A tyrosine on a helix of the target, a polyketide cyclase from Flavobacteriales, meets the starting nanobody through both polar and nonpolar chemistry: it hydrogen-bonds to an aspartate of CDR1 and lies against a valine of CDR3. All structures here are modelled, and their effects on binding are estimates that no experiment has tested.

Target: MTGCKSDTAEYDKMVEFGQKYTDAWNSKVPEKMASFYAENGTLTVNNGNPSIGRKQLAETAQSYMEAFPDLELTMDSLTKKNGKYRYYWTFKGTNSGPNGTGNKVEFSGFEEWTMNDQGLVQESIGTYDAEEYERQLIGN

Starting nanobody: QLQLVESGGGLVQAGGSMRLSCAASGTGDILWMGWHRQAPGKQRELVAKISTAGTEYDDSVKGRFTISRDNTKNTVYLQMNSLKVEDTAVYYCAAVLVASPRKYYWGQGTQVTVSS

Predicted structure:
Amino acid sequence: MTGCKSDTAEYDKMVEFGQKYTDAWNSKVPEKMASFYAENGTLTVNNGNPSIGRKQLAETAQSYMEAFPDLELTMDSLTKKNGKYRYYWTFKGTNSGPNGTGNKVEFSGFEEWTMNDQGLVQESIGTYDAEEYERQLIGN
Amino acid sequence: QLQLVESGGGLVQAGGSMRLSCAASGTGDILWMGWHRQAPGKQRELVAKISTAGTEYDDSVKGRFTISRDNTKNTVYLQMNSLKVEDTAVYYCAAVLVASPRKYYWGQGTQVTVSS
């Protein structure tokens, strides 16, 4: 009884967290996105080089916001498994920033979050189809 | 905002082997990394590249060269086997970022000389 109610309330709060995270990306203010992470929180995408700490996280967000000035991020869903949350998203944008291709992209993926005791992201492991992204980005 | 540093290179006899390394430092997610080469009197040409989509090789090196990548170190390697005099060139590491794919980042190059 109590466990089921507690899990539902926690899930609802995490859905709200996910939407606010999405809003932060759409705000085009890199520091707002970074504030959802712990001070030493990390983001690793497609097994790439991790962004470690809020400064690097903001720099990573800024690079996407500059590359896609019209980016629109949508939260598709949130799931929970084994104490971790998967935040599913769809990204739309035009690669019109400096040294871009001018092509439009629309692709989806997820971030898998391990939360800390303060309700912030301690570790985010992101995944999306890099081959499909490259195909759209280059225009093949 | 990438800096690429090559290592390896030098003199090797025909039929020999050599391994080149290139470490990337800086910010930004990398779309692909690779190697180009420029022989005396020729234009710089792609040798091999690697991305999450796979690898690509020039026909002249296929079966002899292998490109690999250690994403945790942002480092790419080119293993060159069965070297021929025609492989003599300056080898340049190249990288392209995910978000700005028309900007190429280049290393300073490393000389590979294959003697008969």

Numbering is sequential along each chain, not by an antibody scheme. The parent is the best design at any given point.

## Round 1: position 52

Status of T to I at position 52: predicted affinity is about that of the parent. In CDR2, T52 only grazes target A130. Isoleucine rests against target N46 and A130, and binder N74 gains a hydrogen bond to target N49. The added contacts bring no clear benefit, and the parent stays.

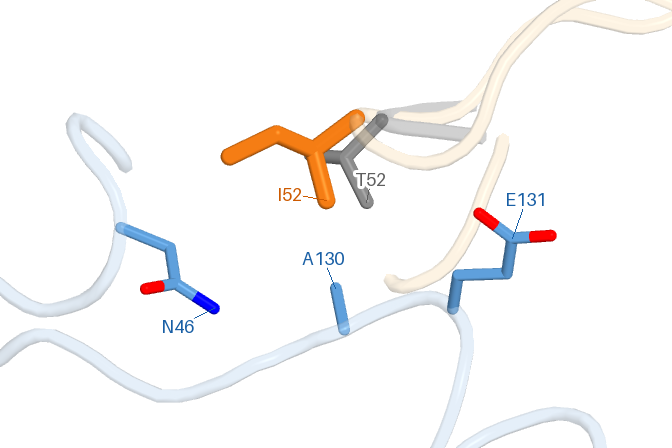
T to I at position 52, with the old side chain gray, the new one orange, and target N46, A130 and E131 blue. These views use one predicted model apiece and draw its polar contacts as dashes; the description keeps to bonds found in a majority of the models.

## Round 2: position 101

Annotation for P to Q at position 101: predicted to be strongly affinity-reducing. This CDR3 proline sits against target T101, L137 and I138, whereas the variant cannot be placed reliably. A flexible, polar glutamine probably suits that largely nonpolar patch less than a compact ring does. P101 stays.

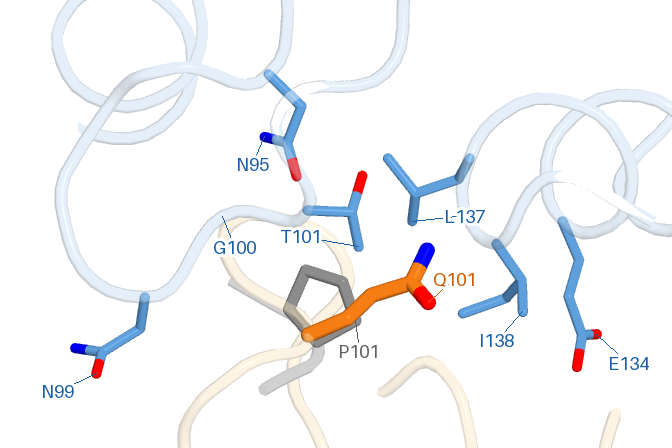
P to Q at position 101, overlaid on the parent's pose, with target N99, T101, L137 and I138.

## Round 3: position 103

K to S at position 103 likely disfavors complex formation, as modelled. K103 in CDR3 lies along target N99. Serine may be too short to do the same, though the variant's binding geometry is uncertain. Lysine is kept.

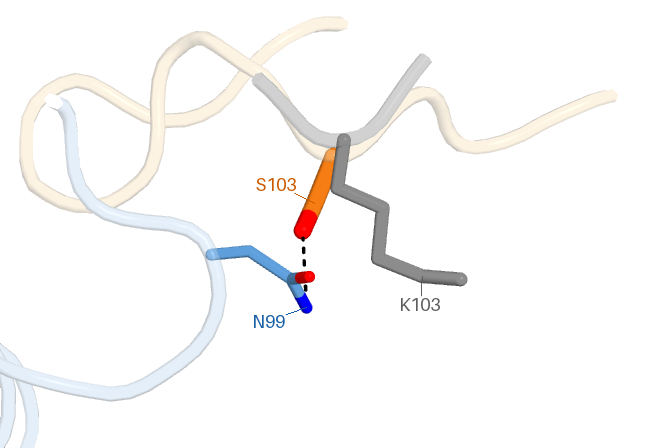
K to S at position 103, beside target N99.

## Round 4: position 52

With T to S at position 52, the binder is predicted to hold the target about as tightly. Both side chains just brush target A130, so the threonine methyl seems to matter little here. The parent is unchanged.

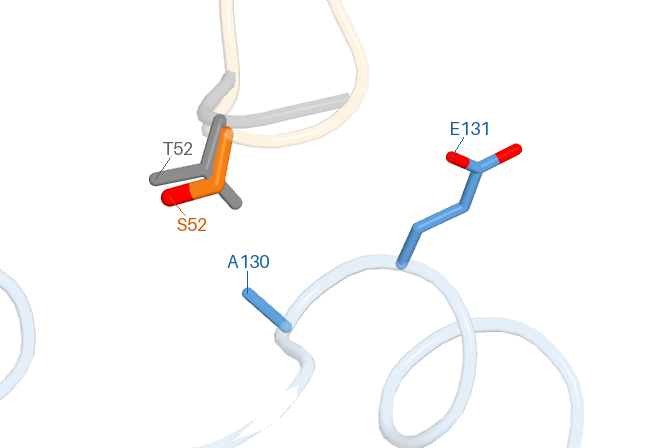
T to S at position 52, with target A130 and E131.

## Round 5: positions 98 and 101

Status of V to S at position 98 with P to A at position 101: predicted affinity diminished. In CDR3, V98 presses against target Y64 and Y133 and hydrogen-bonds to Y133 through its backbone, while P101 covers target T101, L137 and I138. The variant has no dependable placement. Both substitutions remove nonpolar surface, so either could be responsible, and neither is kept.

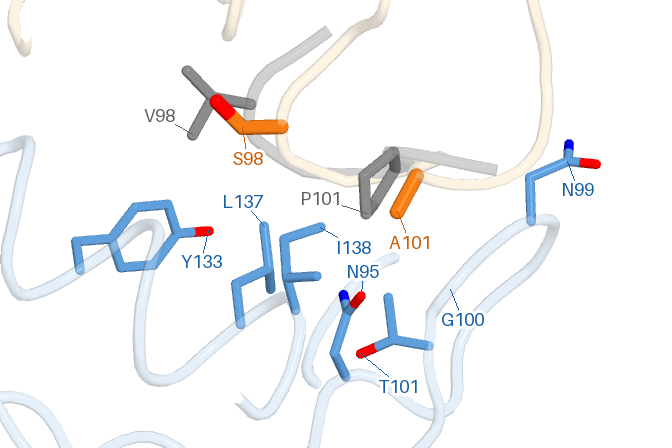
V to S at position 98 and P to A at position 101, overlaid on the parent's pose, with target T101, Y133, L137 and I138.

## Round 6: position 53

Annotation for A to L at position 53: computed as roughly affinity-neutral. A53 in CDR2 touches target E131, and leucine also reaches target E134. Binder S51 and T52 gain hydrogen bonds to that glutamate, and T52 settles against target E131. Meanwhile, binder P101 leaves target I138 and binder R102 leaves target T101. The gains and losses may cancel, and the parent stands.

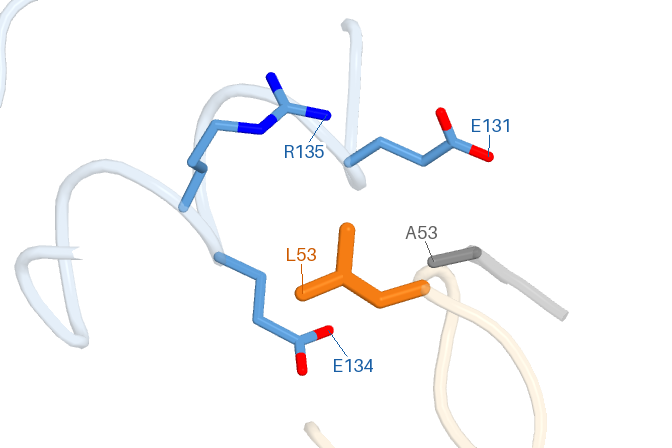
A to L at position 53, with target E131, E134 and R135.

## Round 7: position 99

A to V at position 99 is predicted to favor complex formation strongly. A99 in CDR3 hydrogen-bonds through its backbone to target N95. Valine preserves that bond and nestles against target S63, Y64 and A67, probably filling space that alanine leaves empty. In the binder's framework, K73 gains a hydrogen bond to the backbone of target N46, and N74 to target N49. This variant becomes the parent.

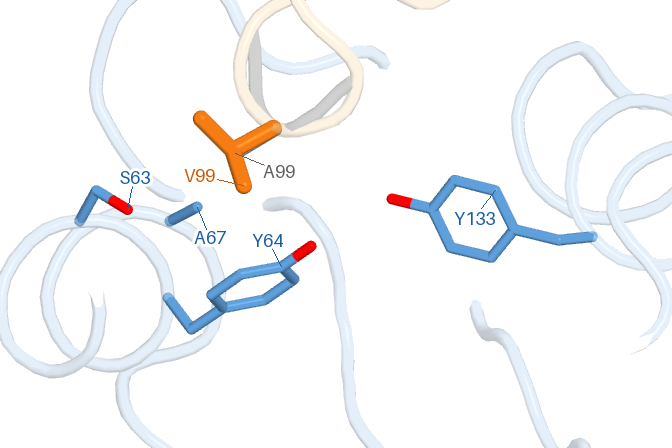
A to V at position 99, with target S63, Y64, A67 and Y133.

## Round 8: position 53

With A to L at position 53, now alongside V99, the binder is expected to bind more tightly. Leucine again extends the contact from target E131 to E134. Binder L31 meets target L137, binder T52 meets target E131, and the backbone of binder G26 hydrogen-bonds to target N49, although the K73 bond is lost. The contrast with round 6 suggests that leucine's value depends on the rest of the interface. L53 is carried forward.

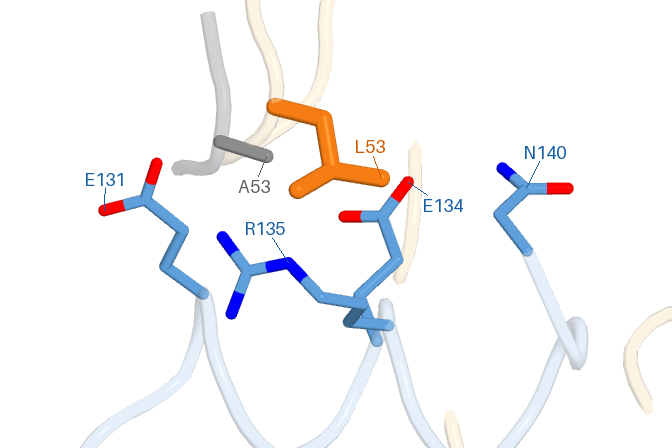
A to L at position 53, with target E131, E134, R135 and N140.

## Round 9: positions 98 and 102

Status of V to R at position 98 with R to S at position 102: predicted affinity greatly diminished. No trustworthy complex emerges. A long, charged arginine may fit poorly where valine meets target Y64 and Y133, and serine may lose the packing of R102 against target N99. The effects cannot be separated, and both substitutions are dropped.

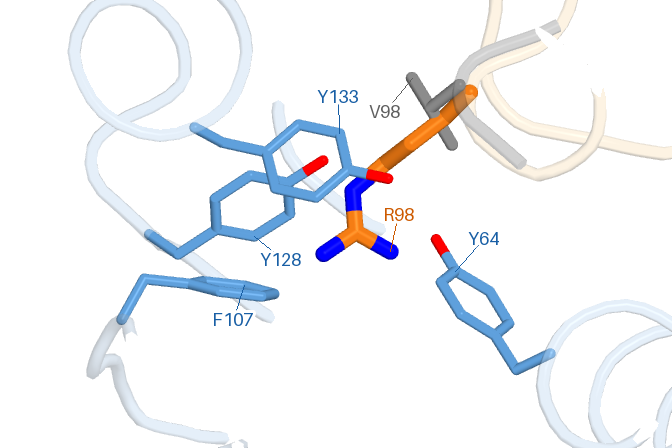
V to R at position 98, overlaid on the parent's pose, with target Y64, F107, Y128 and Y133.

## Round 10: position 52

Annotation for T to R at position 52: predicted to be sharply affinity-reducing. In this parent, T52 lies against target A130 and E131 and hydrogen-bonds to target E134 and the A130 backbone. Arginine still touches A130 but gives up the rest, bonding instead to the backbone of target N46. Binder V99 also loses target S63. Despite the nearby acidic residues, arginine seems too long for this spot, and T52 stays.

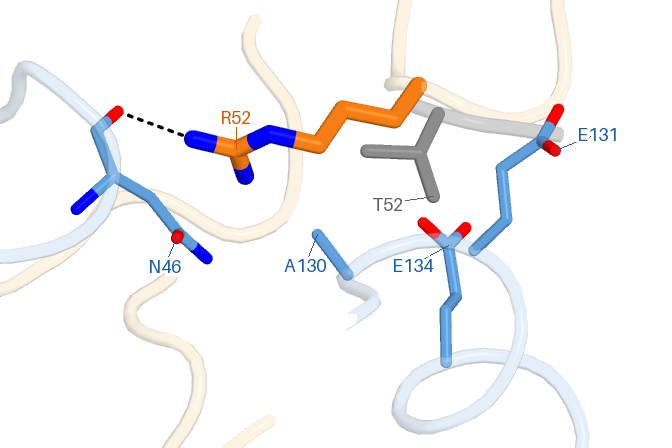
T to R at position 52, with target N46, A130, E131 and E134.

## Round 11: positions 52 and 101

T to G at position 52 with P to A at position 101 likely disfavors the modelled complex. Glycine retains just the backbone hydrogen bond to target E134. Alanine trades proline's packing against target T101 and L137 for a main-chain hydrogen bond with target N99. Lost packing at either site could explain the result, and the parent remains.

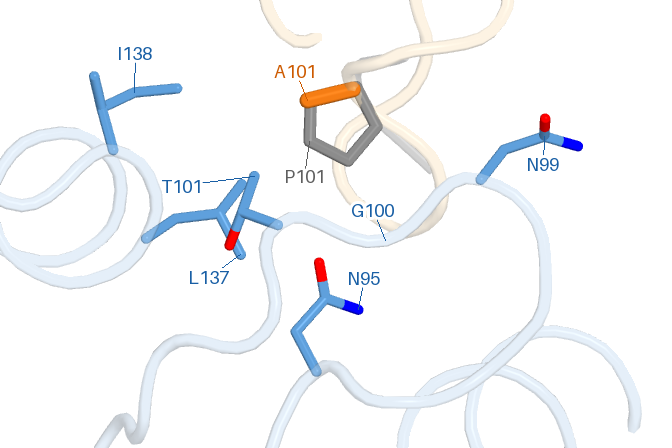
P to A at position 101, with target N99, T101, L137 and I138.

## Round 12: positions 51 and 100

With S to R at position 51 and S to H at position 100, the binder is predicted to bind less tightly. In CDR2, R51 replaces serine's hydrogen bond to target E134 with a salt bridge and packing. In CDR3, H100 touches target N99 as serine does. Binder T52 loses its side-chain bond to target E134, and binder L31 loses target L137, which may outweigh the new charge pair. Neither substitution is retained.

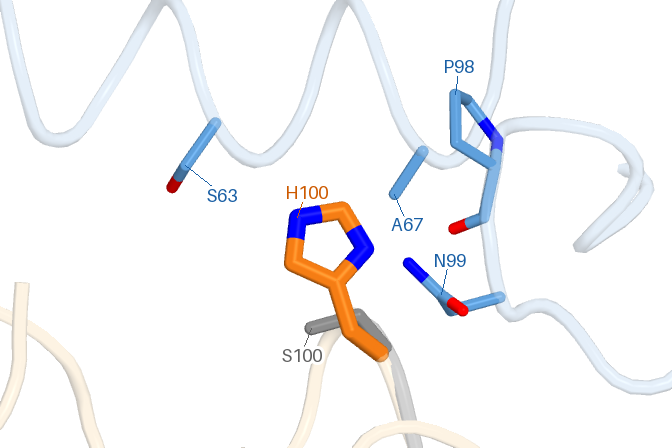
S to H at position 100, with target S63, A67, P98 and N99.

## Round 13: position 29

Status of D to W at position 29: computed affinity lower than the parent's. D29 in CDR1 hydrogen-bonds to target Y64. Tryptophan spreads over target L43, V45, G48, T60 and Y64 and bonds to the backbone of target N49. The broader contact does not explain the decline, though the lost aspartate bond might. D29 stays.

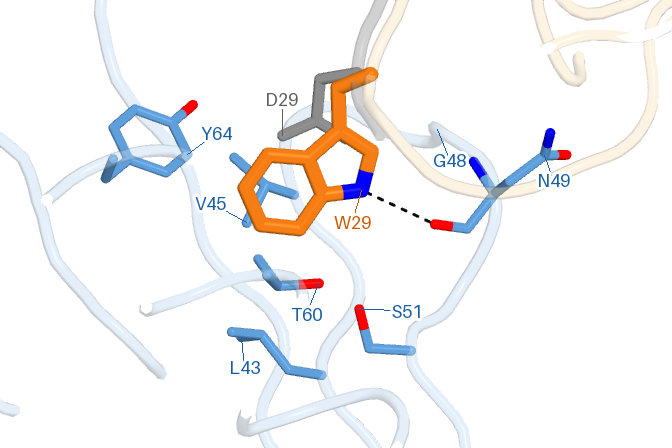
D to W at position 29, with target L43, V45, G48, N49, T60 and Y64.

## Round 14: position 102

Annotation for R to T at position 102: predicted to be affinity-reducing. Threonine keeps arginine's backbone pairing and packing with target N99 and adds a hydrogen bond to that residue's backbone, so the contacts do not account for the loss. A branched side chain may suit this stretch of CDR3 less well. R102 stays.

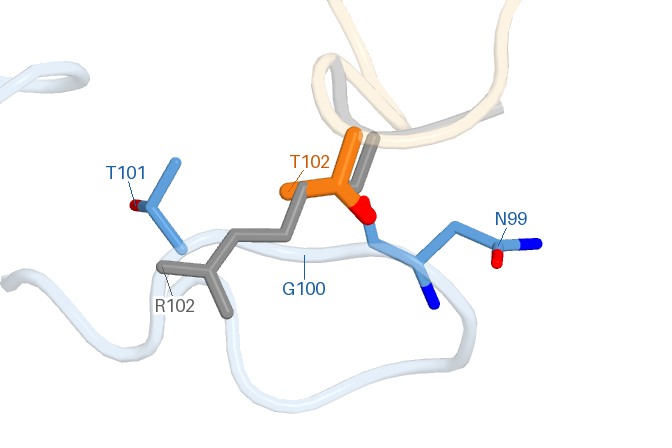
R to T at position 102, with target N99, G100 and T101.

## Round 15: positions 52 and 96

T to S at position 52 with V to S at position 96 is expected to favor complex formation. S52 still rests on target A130 and E131 and keeps the backbone bond to target E134, but lacks threonine's other hydrogen bonds. Position 96 in CDR3 has no lasting target contact before or after. The contacts leave the gain unexplained, and since S52 alone was tried only on an earlier parent, neither substitution can take the credit. Both are carried forward.

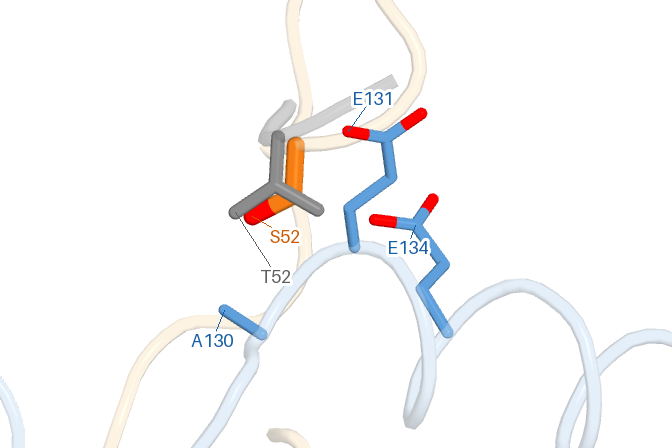
T to S at position 52, with target A130, E131 and E134.

## Round 16: positions 53 and 102

With L to Y at position 53 and R to Y at position 102, the binder is predicted to bind far less tightly. In the parent, L53 leans on target E134 and R135, and R102 pairs with target N99. The variant's position on the target is unresolved. A rigid aromatic ring may be hard to accommodate at either site, and the parent is kept.

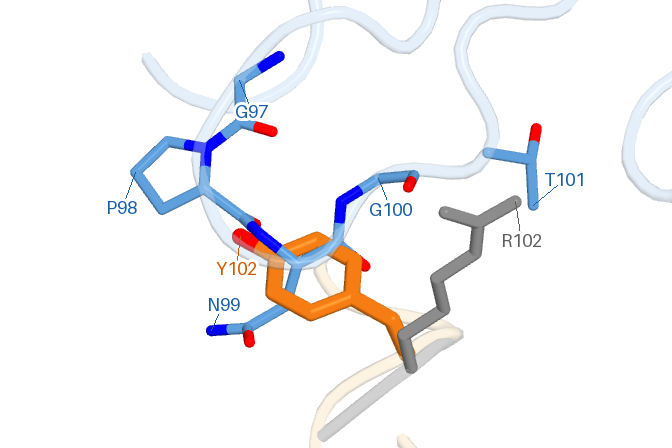
R to Y at position 102, overlaid on the parent's pose, with target P98, N99, G100 and T101.

## What the predictions favor

The best design is the one from round 15, predicted to bind far better than the start, with a confidently modelled interface. It carries T to S at position 52, A to L at position 53, V to S at position 96 and A to V at position 99.

Final nanobody: QLQLVESGGGLVQAGGSMRLSCAASGTGDILWMGWHRQAPGKQRELVAKISSLGTEYDDSVKGRFTISRDNTKNTVYLQMNSLKVEDTAVYYCAASLVVSPRKYYWGQGTQVTVSS

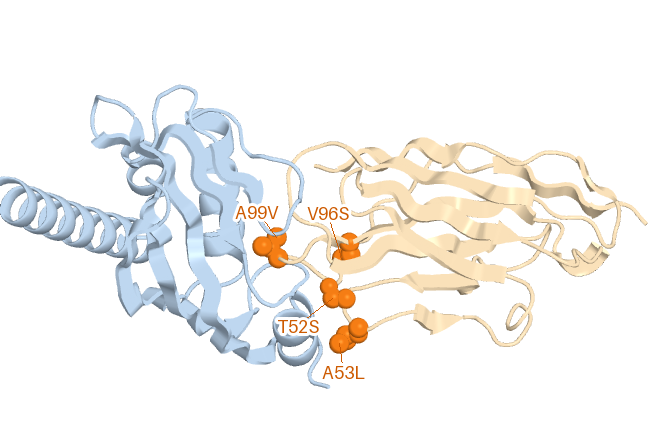
The whole final complex, with the target pale blue, the binder pale orange, and side chains that differ from the start as orange spheres.

The predictions favor compact nonpolar side chains in CDR3: V99 against target S63, Y64 and A67, P101 against target T101 and L137, and probably V98 against target Y133, though it was never varied alone. Beside target N99, they prefer the long, basic R102 and K103 to the shorter polar residues tried.

Along the target helix from A130 to L137, they favor small hydroxyl-bearing residues at binder positions 51 and 52 and, once V99 is present, leucine at 53. Serine at 96 is supported only together with S52. Binder L31 also lies on that helix, while D29 hydrogen-bonds to target Y64, and binder G26 and N74 to target N49.

The substitutions to avoid are arginine at 52 and glutamine at 101 above all, followed by tryptophan at 29, threonine at 102 and serine at 103. Bulky replacements at 51, 53, 98 and 100 are suspect, but were seen only in pairs. On this target, extra contact or a complementary charge does not by itself improve predicted binding.